# Mutational analysis of a nanobody modelled against a winged helix-turn-helix domain

The target was a winged helix-turn-helix domain, and the binder was a 124-residue nanobody.

Target sequence: MAEKKAAEKKVAEKTTAAKKKTTTKKSVAKKSEVLVDAENAGFRAGDVYQALSAVGTALSVAELAEKTGKTEAEVLLGIGWLLKEGKVKGLEGKVVLA

Starting nanobody: QVQLQESGGGLEQAGDSLRLSCAASGLTSSKNTAGWFRQAPGKEREFVAYISSNGGDTYYTNSVKGRFTISRDNAKNTVYLQMNSLKPEDTAVYYCARSLRGGWFPDEDAVDYWGQGTQVTVSS

A model of the two together, with the target as the first chain:
């Protein structure tokens, strides 16, 4: 459970960490942060699905990243899988269970 | 060919622990997602846990989170399920599974190989 607490703290510190990343903000060239394969996509889909199931309401990509402890890129990978499977849908820029 | 063999099932009391093993033969690569499903009497088979090929990711159904731990030893081509704090509702036949396609909850259609199953019975 300490690891779950640390992951939640990491997500909560994301906004304060932006101050520490002032030299690297807007740098989109951070390569290799997301593994692109079916296995990783499937696990990211599971992460997103469980977060949406737990809250029962629509969440933004940023909120999903915070809840799952994953990056927004990883969350988008999972959302893409779930959209293809018909398990989620978009709602005013957020994601909700279908 | 590929064969998955579960072992370690048995009769336990509520609160006890049990460790299931699933050895694979005929798989020459560790590049597969491994997992466990279970089927209680009169119910459909349900997803329990998945673990990524390198062991770096896990995913659990909500009813077992915090109690069950999936792991794998790729040198032995074996996947484990450590089941702690057992409850009567954990009573089921447990099946190990392997997916070459990156399967995850709840998609049995992604499973490429199934084991024969091992019975776990938890009395109150």
């Amino acid at each position: 459970m300490a690891e779950k607490k640390a992951a939640e703290k990491k997500v909560a510190e994301k906004t304060t960490a932006a101050k520490k990343k002032t030299t690297t903000k807007k740098s989109v060239a951070k390569k290799s942060e997301v593994l692109v394969d079916a296995e990783n996509a499937g696990f990211r889909a599971g992460d997103v699905y469980q977060a949406l199931s737990a809250v029962g309401t629509a969440l933004s990509v940023a909120e999903l990243a915070e809840k799952t402890g994953k990056t927004e890129a990883e969350v988008l990978l999972g959302i893409g899988w779930l959209l293809k499977e018909g398990k989620v849908k978009g709602l005013e820029g957020k994601v909700v269970l279908a | 060919q590929v064969q998955l063999q579960e072992s370690g099932g048995g009769l336990e009391q509520a609160g006890d622990s049990l460790r299931l093993s699933c050895a694979a033969s005929g798989l020459t690569s560790s590049k597969n997602t491994a997992g466990w499903f279970r089927q209680a009497p009169g119910k459909e088979r349900e997803f329990v846990a998945y673990i990524s090929s390198n062991g770096g990711d896990t995913y659990y159904t909500n009813s077992v989170k915090g109690r069950f731990t999936i792991s794998r030893d790729n040198a032995k081509n074996t996947v484990y399920l450590q089941m702690n704090s057992l409850k009567p509702e954990d009573t089921a036949v447990y099946y190990c599974a392997r997916s070459l396609r990156g399967g995850w909850f709840p998609d049995e259609d992604a499973v490429d190989y199934w084991g024969q199953g091992t019975q776990v019975t938890v009395s109150s």

The site was mainly helical, comprising target residues between A38 and A54 together with W81, L82 and E85, plus the loop residues K70 and K87. Numbering is sequential along each chain rather than by an antibody scheme, and all mutations were in the binder. All structures and effects on binding were computational predictions, not measurements. Each variant was built on the current lead, initially the starting nanobody, and compared with it.

## 1. T33K, D57I and T58I

In CDR1, T33 hydrogen-bonded to target E39 and lay against F43. In CDR2, D57 touched target F43 and formed a salt bridge with R44, while T58 grazed F43. Compared with the current lead, the three mutations produced far looser predicted binding. No reliable pose emerged. Losing the polar contacts may have mattered, but the mutations could not be separated.

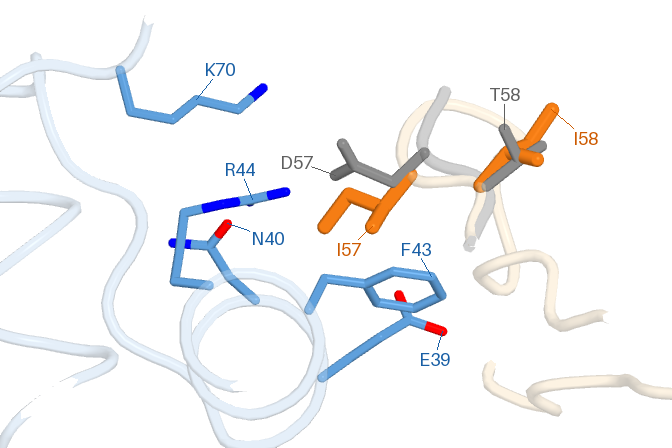
D57I and T58I overlaid on the lead's pose near target E39, F43 and R44, with old side chains gray, new ones orange and target residues blue. These views use one predicted model apiece and draw its polar contacts as dashes; the text goes by what most predictions agree on, which may be fewer bonds.

## 2. D57V

This variant replaced only the aspartate paired with target R44. Benchmarked against the current lead, it ranked far lower for predicted binding. The complex could not be modelled with confidence. Valine cannot form a salt bridge, which suggested that the position needed its negative charge.

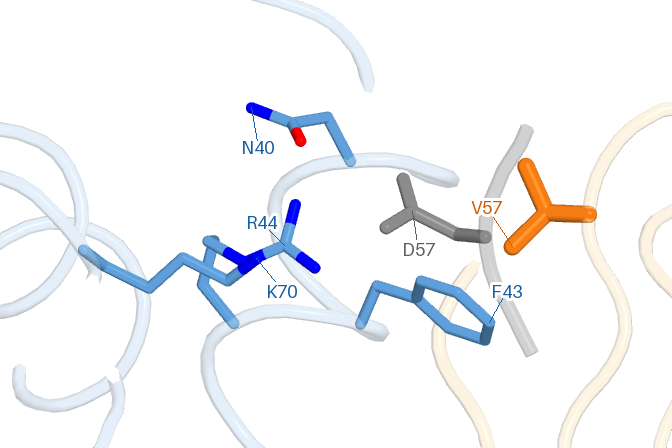
D57V beside target F43, R44 and K70.

## 3. S52Y, D57Y and P106R

S52 in CDR2 sat against target E39 and F43, D57 paired with R44, and P106 in CDR3 had no consistent contact. With these mutations, the binder's modelled hold loosened greatly. Its placement was uncertain. Removing the aspartate might have sufficed, although tyrosine could also have crowded position 52.

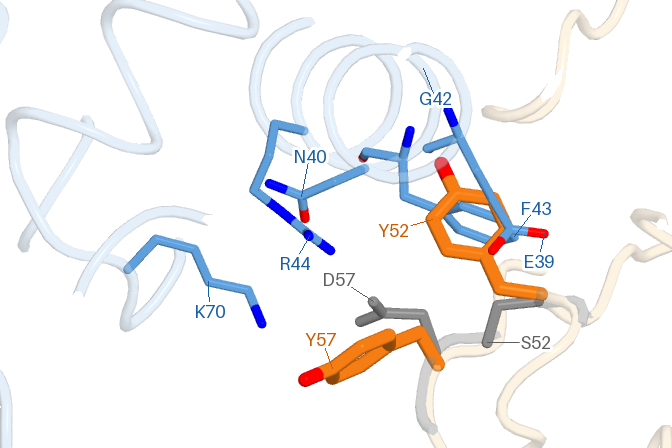
S52Y and D57Y overlaid on the lead's pose near target E39, F43 and R44.

## 4. T33I, S53T and G102A

T33 and CDR2 residue S53 both hydrogen-bonded to target E39, while G102 in CDR3 skirted A38, E39 and W81. Per the model, this combination probably impaired recognition. I33 touched target E39 and F43 without a hydrogen bond, T53 preserved the serine's bonds, and A102 met A38. The added packing may not have repaid the lost polar contact.

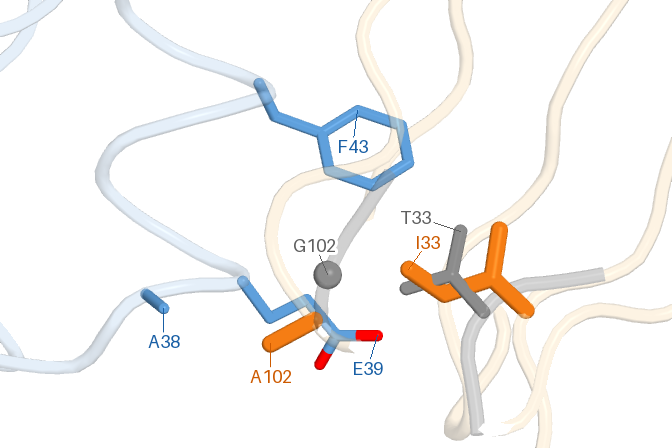
T33I and G102A beside target A38, E39 and F43.

## 5. G102I

Here a branched side chain replaced the glycine lying near target A38, E39 and W81. Relative to the current lead, it gave weaker predicted binding. I102 rested on target A38 and E39, so the added contacts did not explain the decline. The loop may have needed glycine's flexibility or small size.

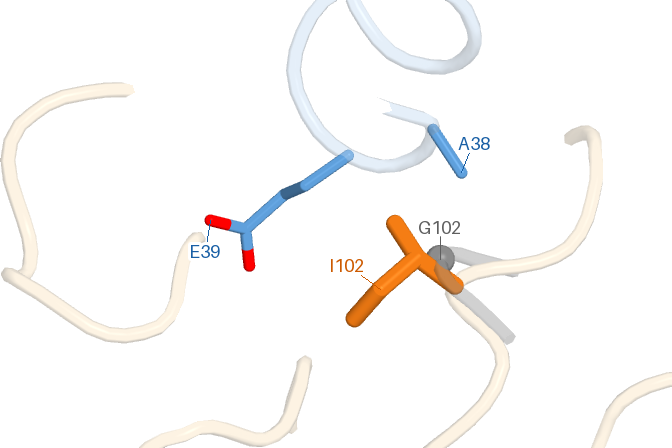
G102I beside target A38 and E39.

## 6. Y59I, R101Y and W104Y

Y59 in CDR2 contacted target F43 and G46 and hydrogen-bonded to Q50. In CDR3, R101 grazed target A38, and W104 covered A45, G46, W81, L82 and K87. The variant ranked higher for predicted binding and became the current lead.

I59 lay against target F43, G46 and D47, Y101 remained peripheral, and Y104 gained Y49 while losing K87. Binder framework residue K65 lost its hydrogen bond to target Q50. However, binder F47 now contacted target Q50, and binder N62 bonded to the Q50 backbone and touched A54. Smaller side chains may have let the framework settle closer, though no single mutation could yet be credited.

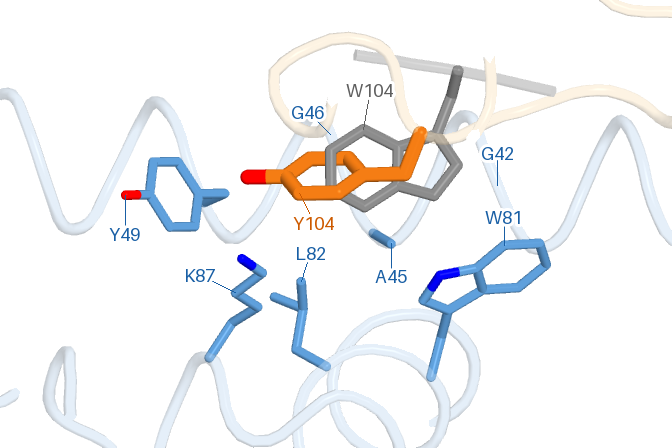
W104Y among target A45, G46, Y49, W81, L82 and K87.

## 7. D57S, I59Y and Y104F

In the new lead, D57 formed salt bridges with target R44 and K70, I59 touched F43, G46 and D47, and Y104 occupied the patch around W81. With these mutations, the predicted hold weakened sharply. S57 formed no salt bridge, Y59 reached target Q50, and F104 had no stable contact. Binder F47 and N62 also disengaged, suggesting a broad disturbance of the interface.

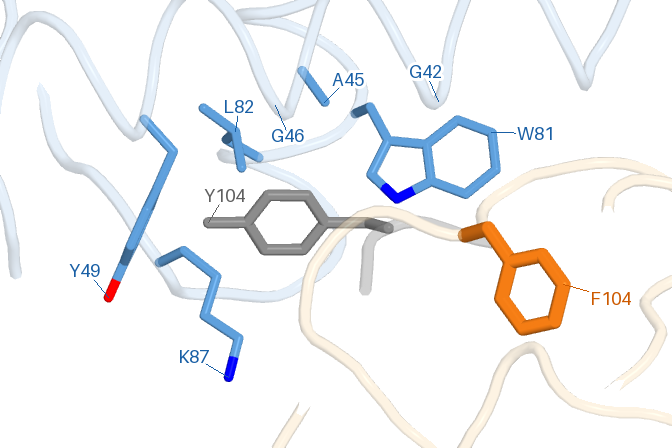
Y104F near target A45, Y49, W81 and L82.

## 8. T33S, G102T and Y104K

T33 bonded to target E39, G102 lay at the interface edge, and Y104 covered A45, G46, Y49, W81 and L82. The model indicated that these changes probably impaired recognition. S33 kept target F43 but lost the hydrogen bond, T102 remained marginal, and K104 only brushed W81. Binder F105 gained target G46, while binder F47 lost Q50. A flexible, charged lysine likely suited the hydrophobic patch poorly, though its effect was not isolated.

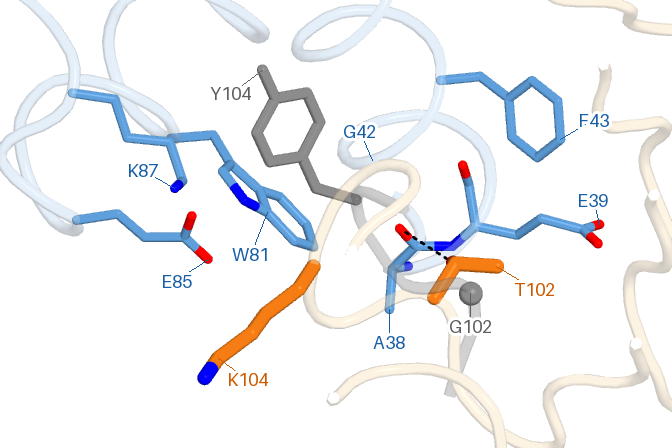
Y104K and G102T near target A38, E39, W81 and K87.

## 9. S52V

This mutation enlarged the serine nestled against target E39 and F43. Compared with the current lead, it produced much looser predicted binding. V52 kept both neighbours, but binder I59 lost target D47 and binder Y104 lost A45 and Y49, although binder F105 gained K87. The branched side chain may have shifted the binder from a closely fitted position.

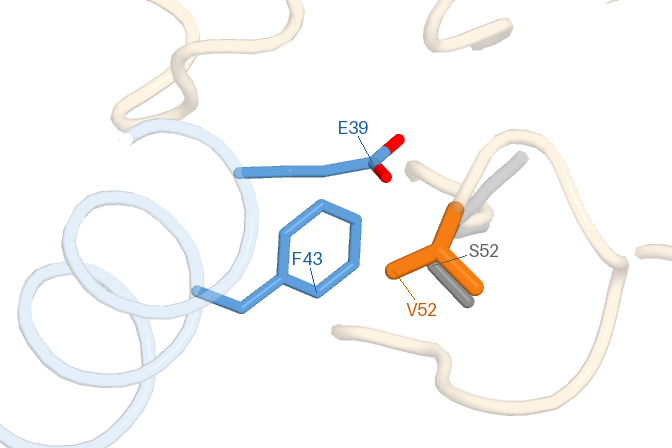
S52V beside target E39 and F43.

## 10. D57A, T58L and Y104T

D57 paired with target R44 and K70, T58 grazed F43, and Y104 filled the W81 patch. This variant ranked far below the current lead for predicted binding. No dependable pose was obtained, plausibly because the acidic and aromatic anchors were removed together.

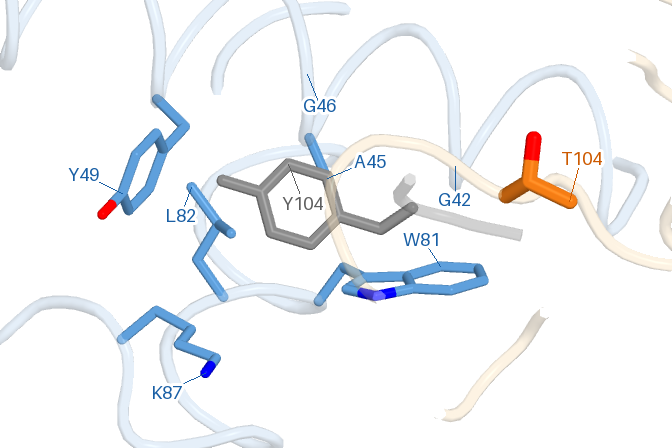
Y104T overlaid on the lead's pose near target Y49, W81 and L82.

## 11. N32Y, I59Y and Y104F

N32 in CDR1 brushed target E39, I59 lay on F43, G46 and D47, and Y104 on the W81 patch. With these mutations, the computed hold loosened substantially. Y32 stayed marginal and F104 retained the tyrosine's contacts. Y59 touched target F43 and Q50, while binder F47 and N62 lost their contacts, pointing tentatively to position 59.

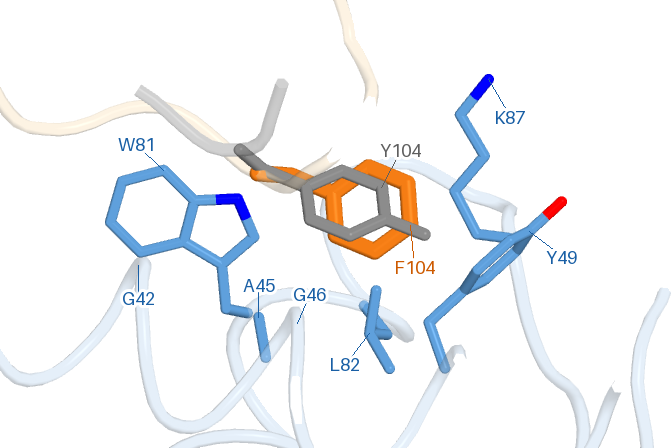
Y104F among target A45, G46, Y49, W81 and L82.

## 12. N32D, I59D and P106G

N32 and P106 lightly touched target E39 and Q50, respectively, while I59 packed beside D47. Per the model, the combination probably impaired recognition severely. D32 remained peripheral, G106 had no lasting contact, and binder F47 and N62 lost their packing. D59 placed a negative charge near target D47, so repulsion likely contributed.

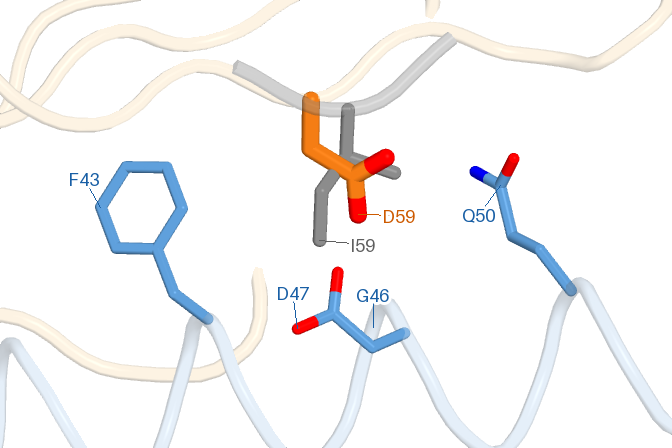
I59D near target F43, G46, D47 and Q50.

## 13. I59Y

This variant restored only the original tyrosine, replacing the isoleucine against target F43, G46 and D47. It gave far weaker predicted binding than the current lead. Y59 exchanged target D47 for Q50, and the contacts of binder F47 and N62 again disappeared. This supported a real contribution from isoleucine, probably because it left room for the framework to approach target Q50 and A54.

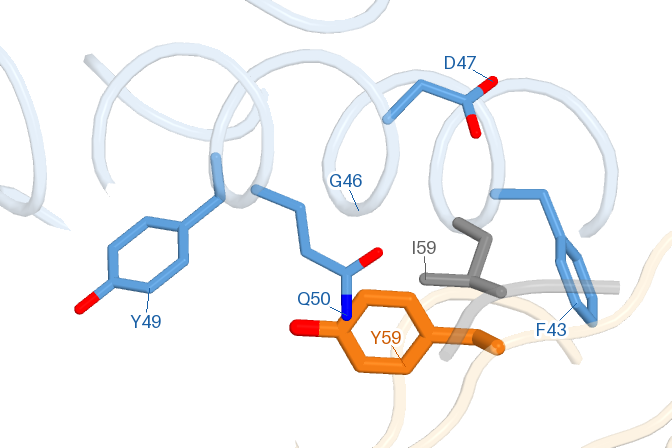
I59Y near target F43, G46, D47 and Q50.

## 14. D57S, I59Y and A110F

D57 engaged target R44 and K70, I59 adjoined F43, G46 and D47, and A110 in CDR3 had no regular contact. The variant ranked much lower for predicted binding. Its pose was unresolved. Changes at 57 and 59 had each been costly alone, so nothing could be inferred about A110F.

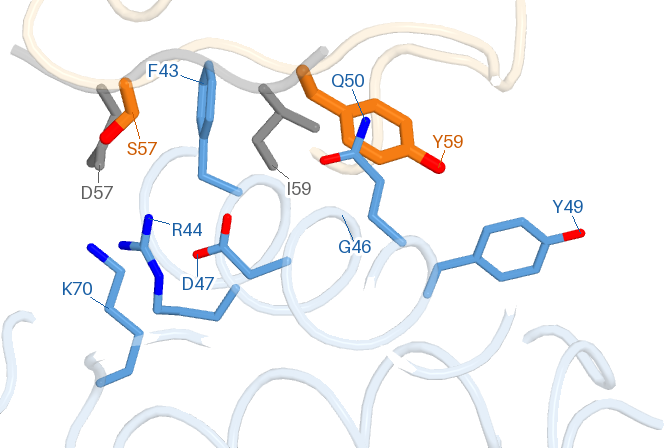
I59Y and D57S near target F43, R44, D47, Q50 and K70.

## 15. Y104F

This mutation removed only the hydroxyl from the ring covering target A45, G46, Y49, W81 and L82. The binder's predicted hold tightened, and the variant became the current lead. F104 kept those contacts and added target K87, while binder P106 came to rest on Y49. A nonpolar ring probably suited this largely hydrophobic patch better. In variants 7 and 11, accompanying mutations had apparently masked the benefit.

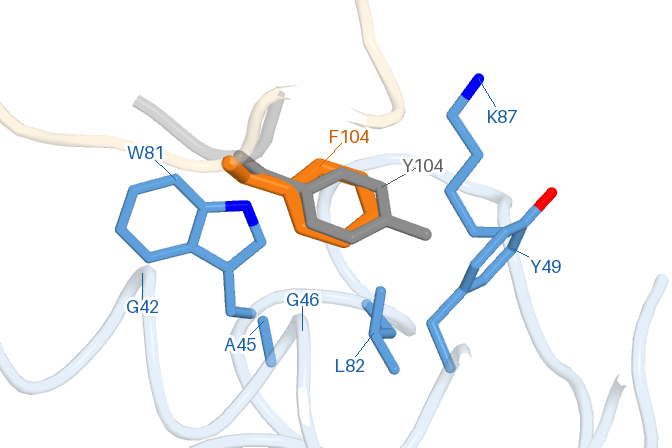
Y104F among target A45, G46, Y49, W81, L82 and K87.

## 16. D57Q

A longer, neutral amide replaced the aspartate bridging target R44 and K70. The model indicated that this probably caused a large loss of recognition. Q57 touched target F43 and hydrogen-bonded to R44, but the salt bridges were gone, and binder F104 lost target Y49, W81 and L82. Hydrogen bonding apparently could not substitute for charge.

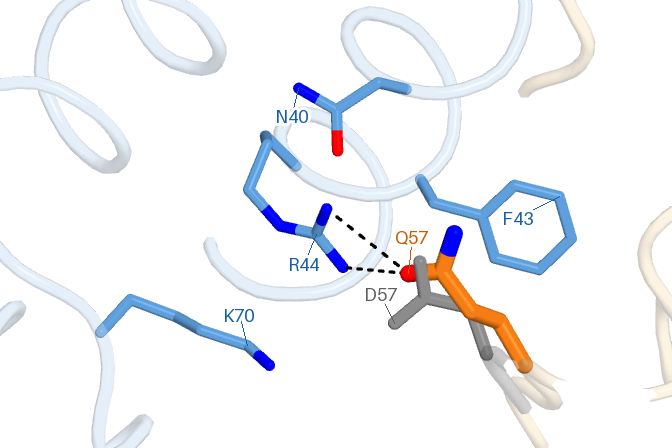
D57Q beside target F43, R44 and K70.

## The resulting design and the target's preferences

Variant 15 was the best overall, carrying Y59I, R101Y and W104F relative to the start. Its interface was confidently modelled, and its predicted binding ranked far above that of the starting nanobody.

Final nanobody: QVQLQESGGGLEQAGDSLRLSCAASGLTSSKNTAGWFRQAPGKEREFVAYISSNGGDTIYTNSVKGRFTISRDNAKNTVYLQMNSLKPEDTAVYYCARSLYGGFFPDEDAVDYWGQGTQVTVSS

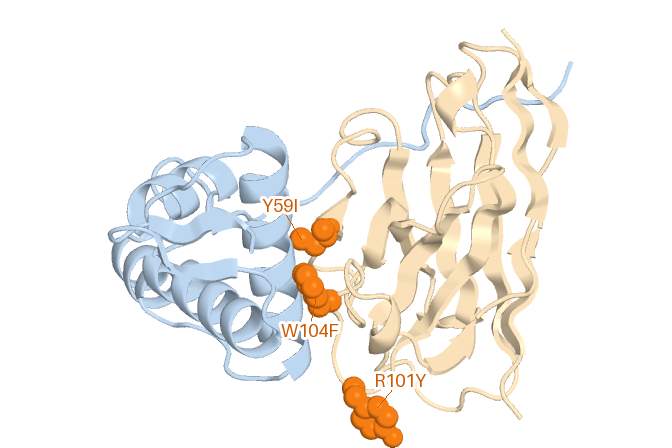
The final complex, with the target pale blue, the binder pale orange and side chains that differ from the start as orange spheres.

The predictions favored three main binder features: aspartate at 57 facing target R44 and K70, isoleucine at 59 against F43, G46 and D47, and phenylalanine at 104 on the patch around Y49, W81 and L82. The compact residue at 59 appeared to let binder F47 and N62 engage target Q50 and A54. Near target E39, the predictions favored keeping S52 and G102 small and retaining the hydrogen bonds from binder T33 and S53, although the latter two were never changed alone. The contribution of Y101 remained unresolved.

The changes to avoid, by these predictions, were removing the charge at 57, enlarging 52 or 102, and placing tyrosine at 59. Variants with several mutations also argued, less directly, against an acid at 59 or a non-aromatic residue at 104.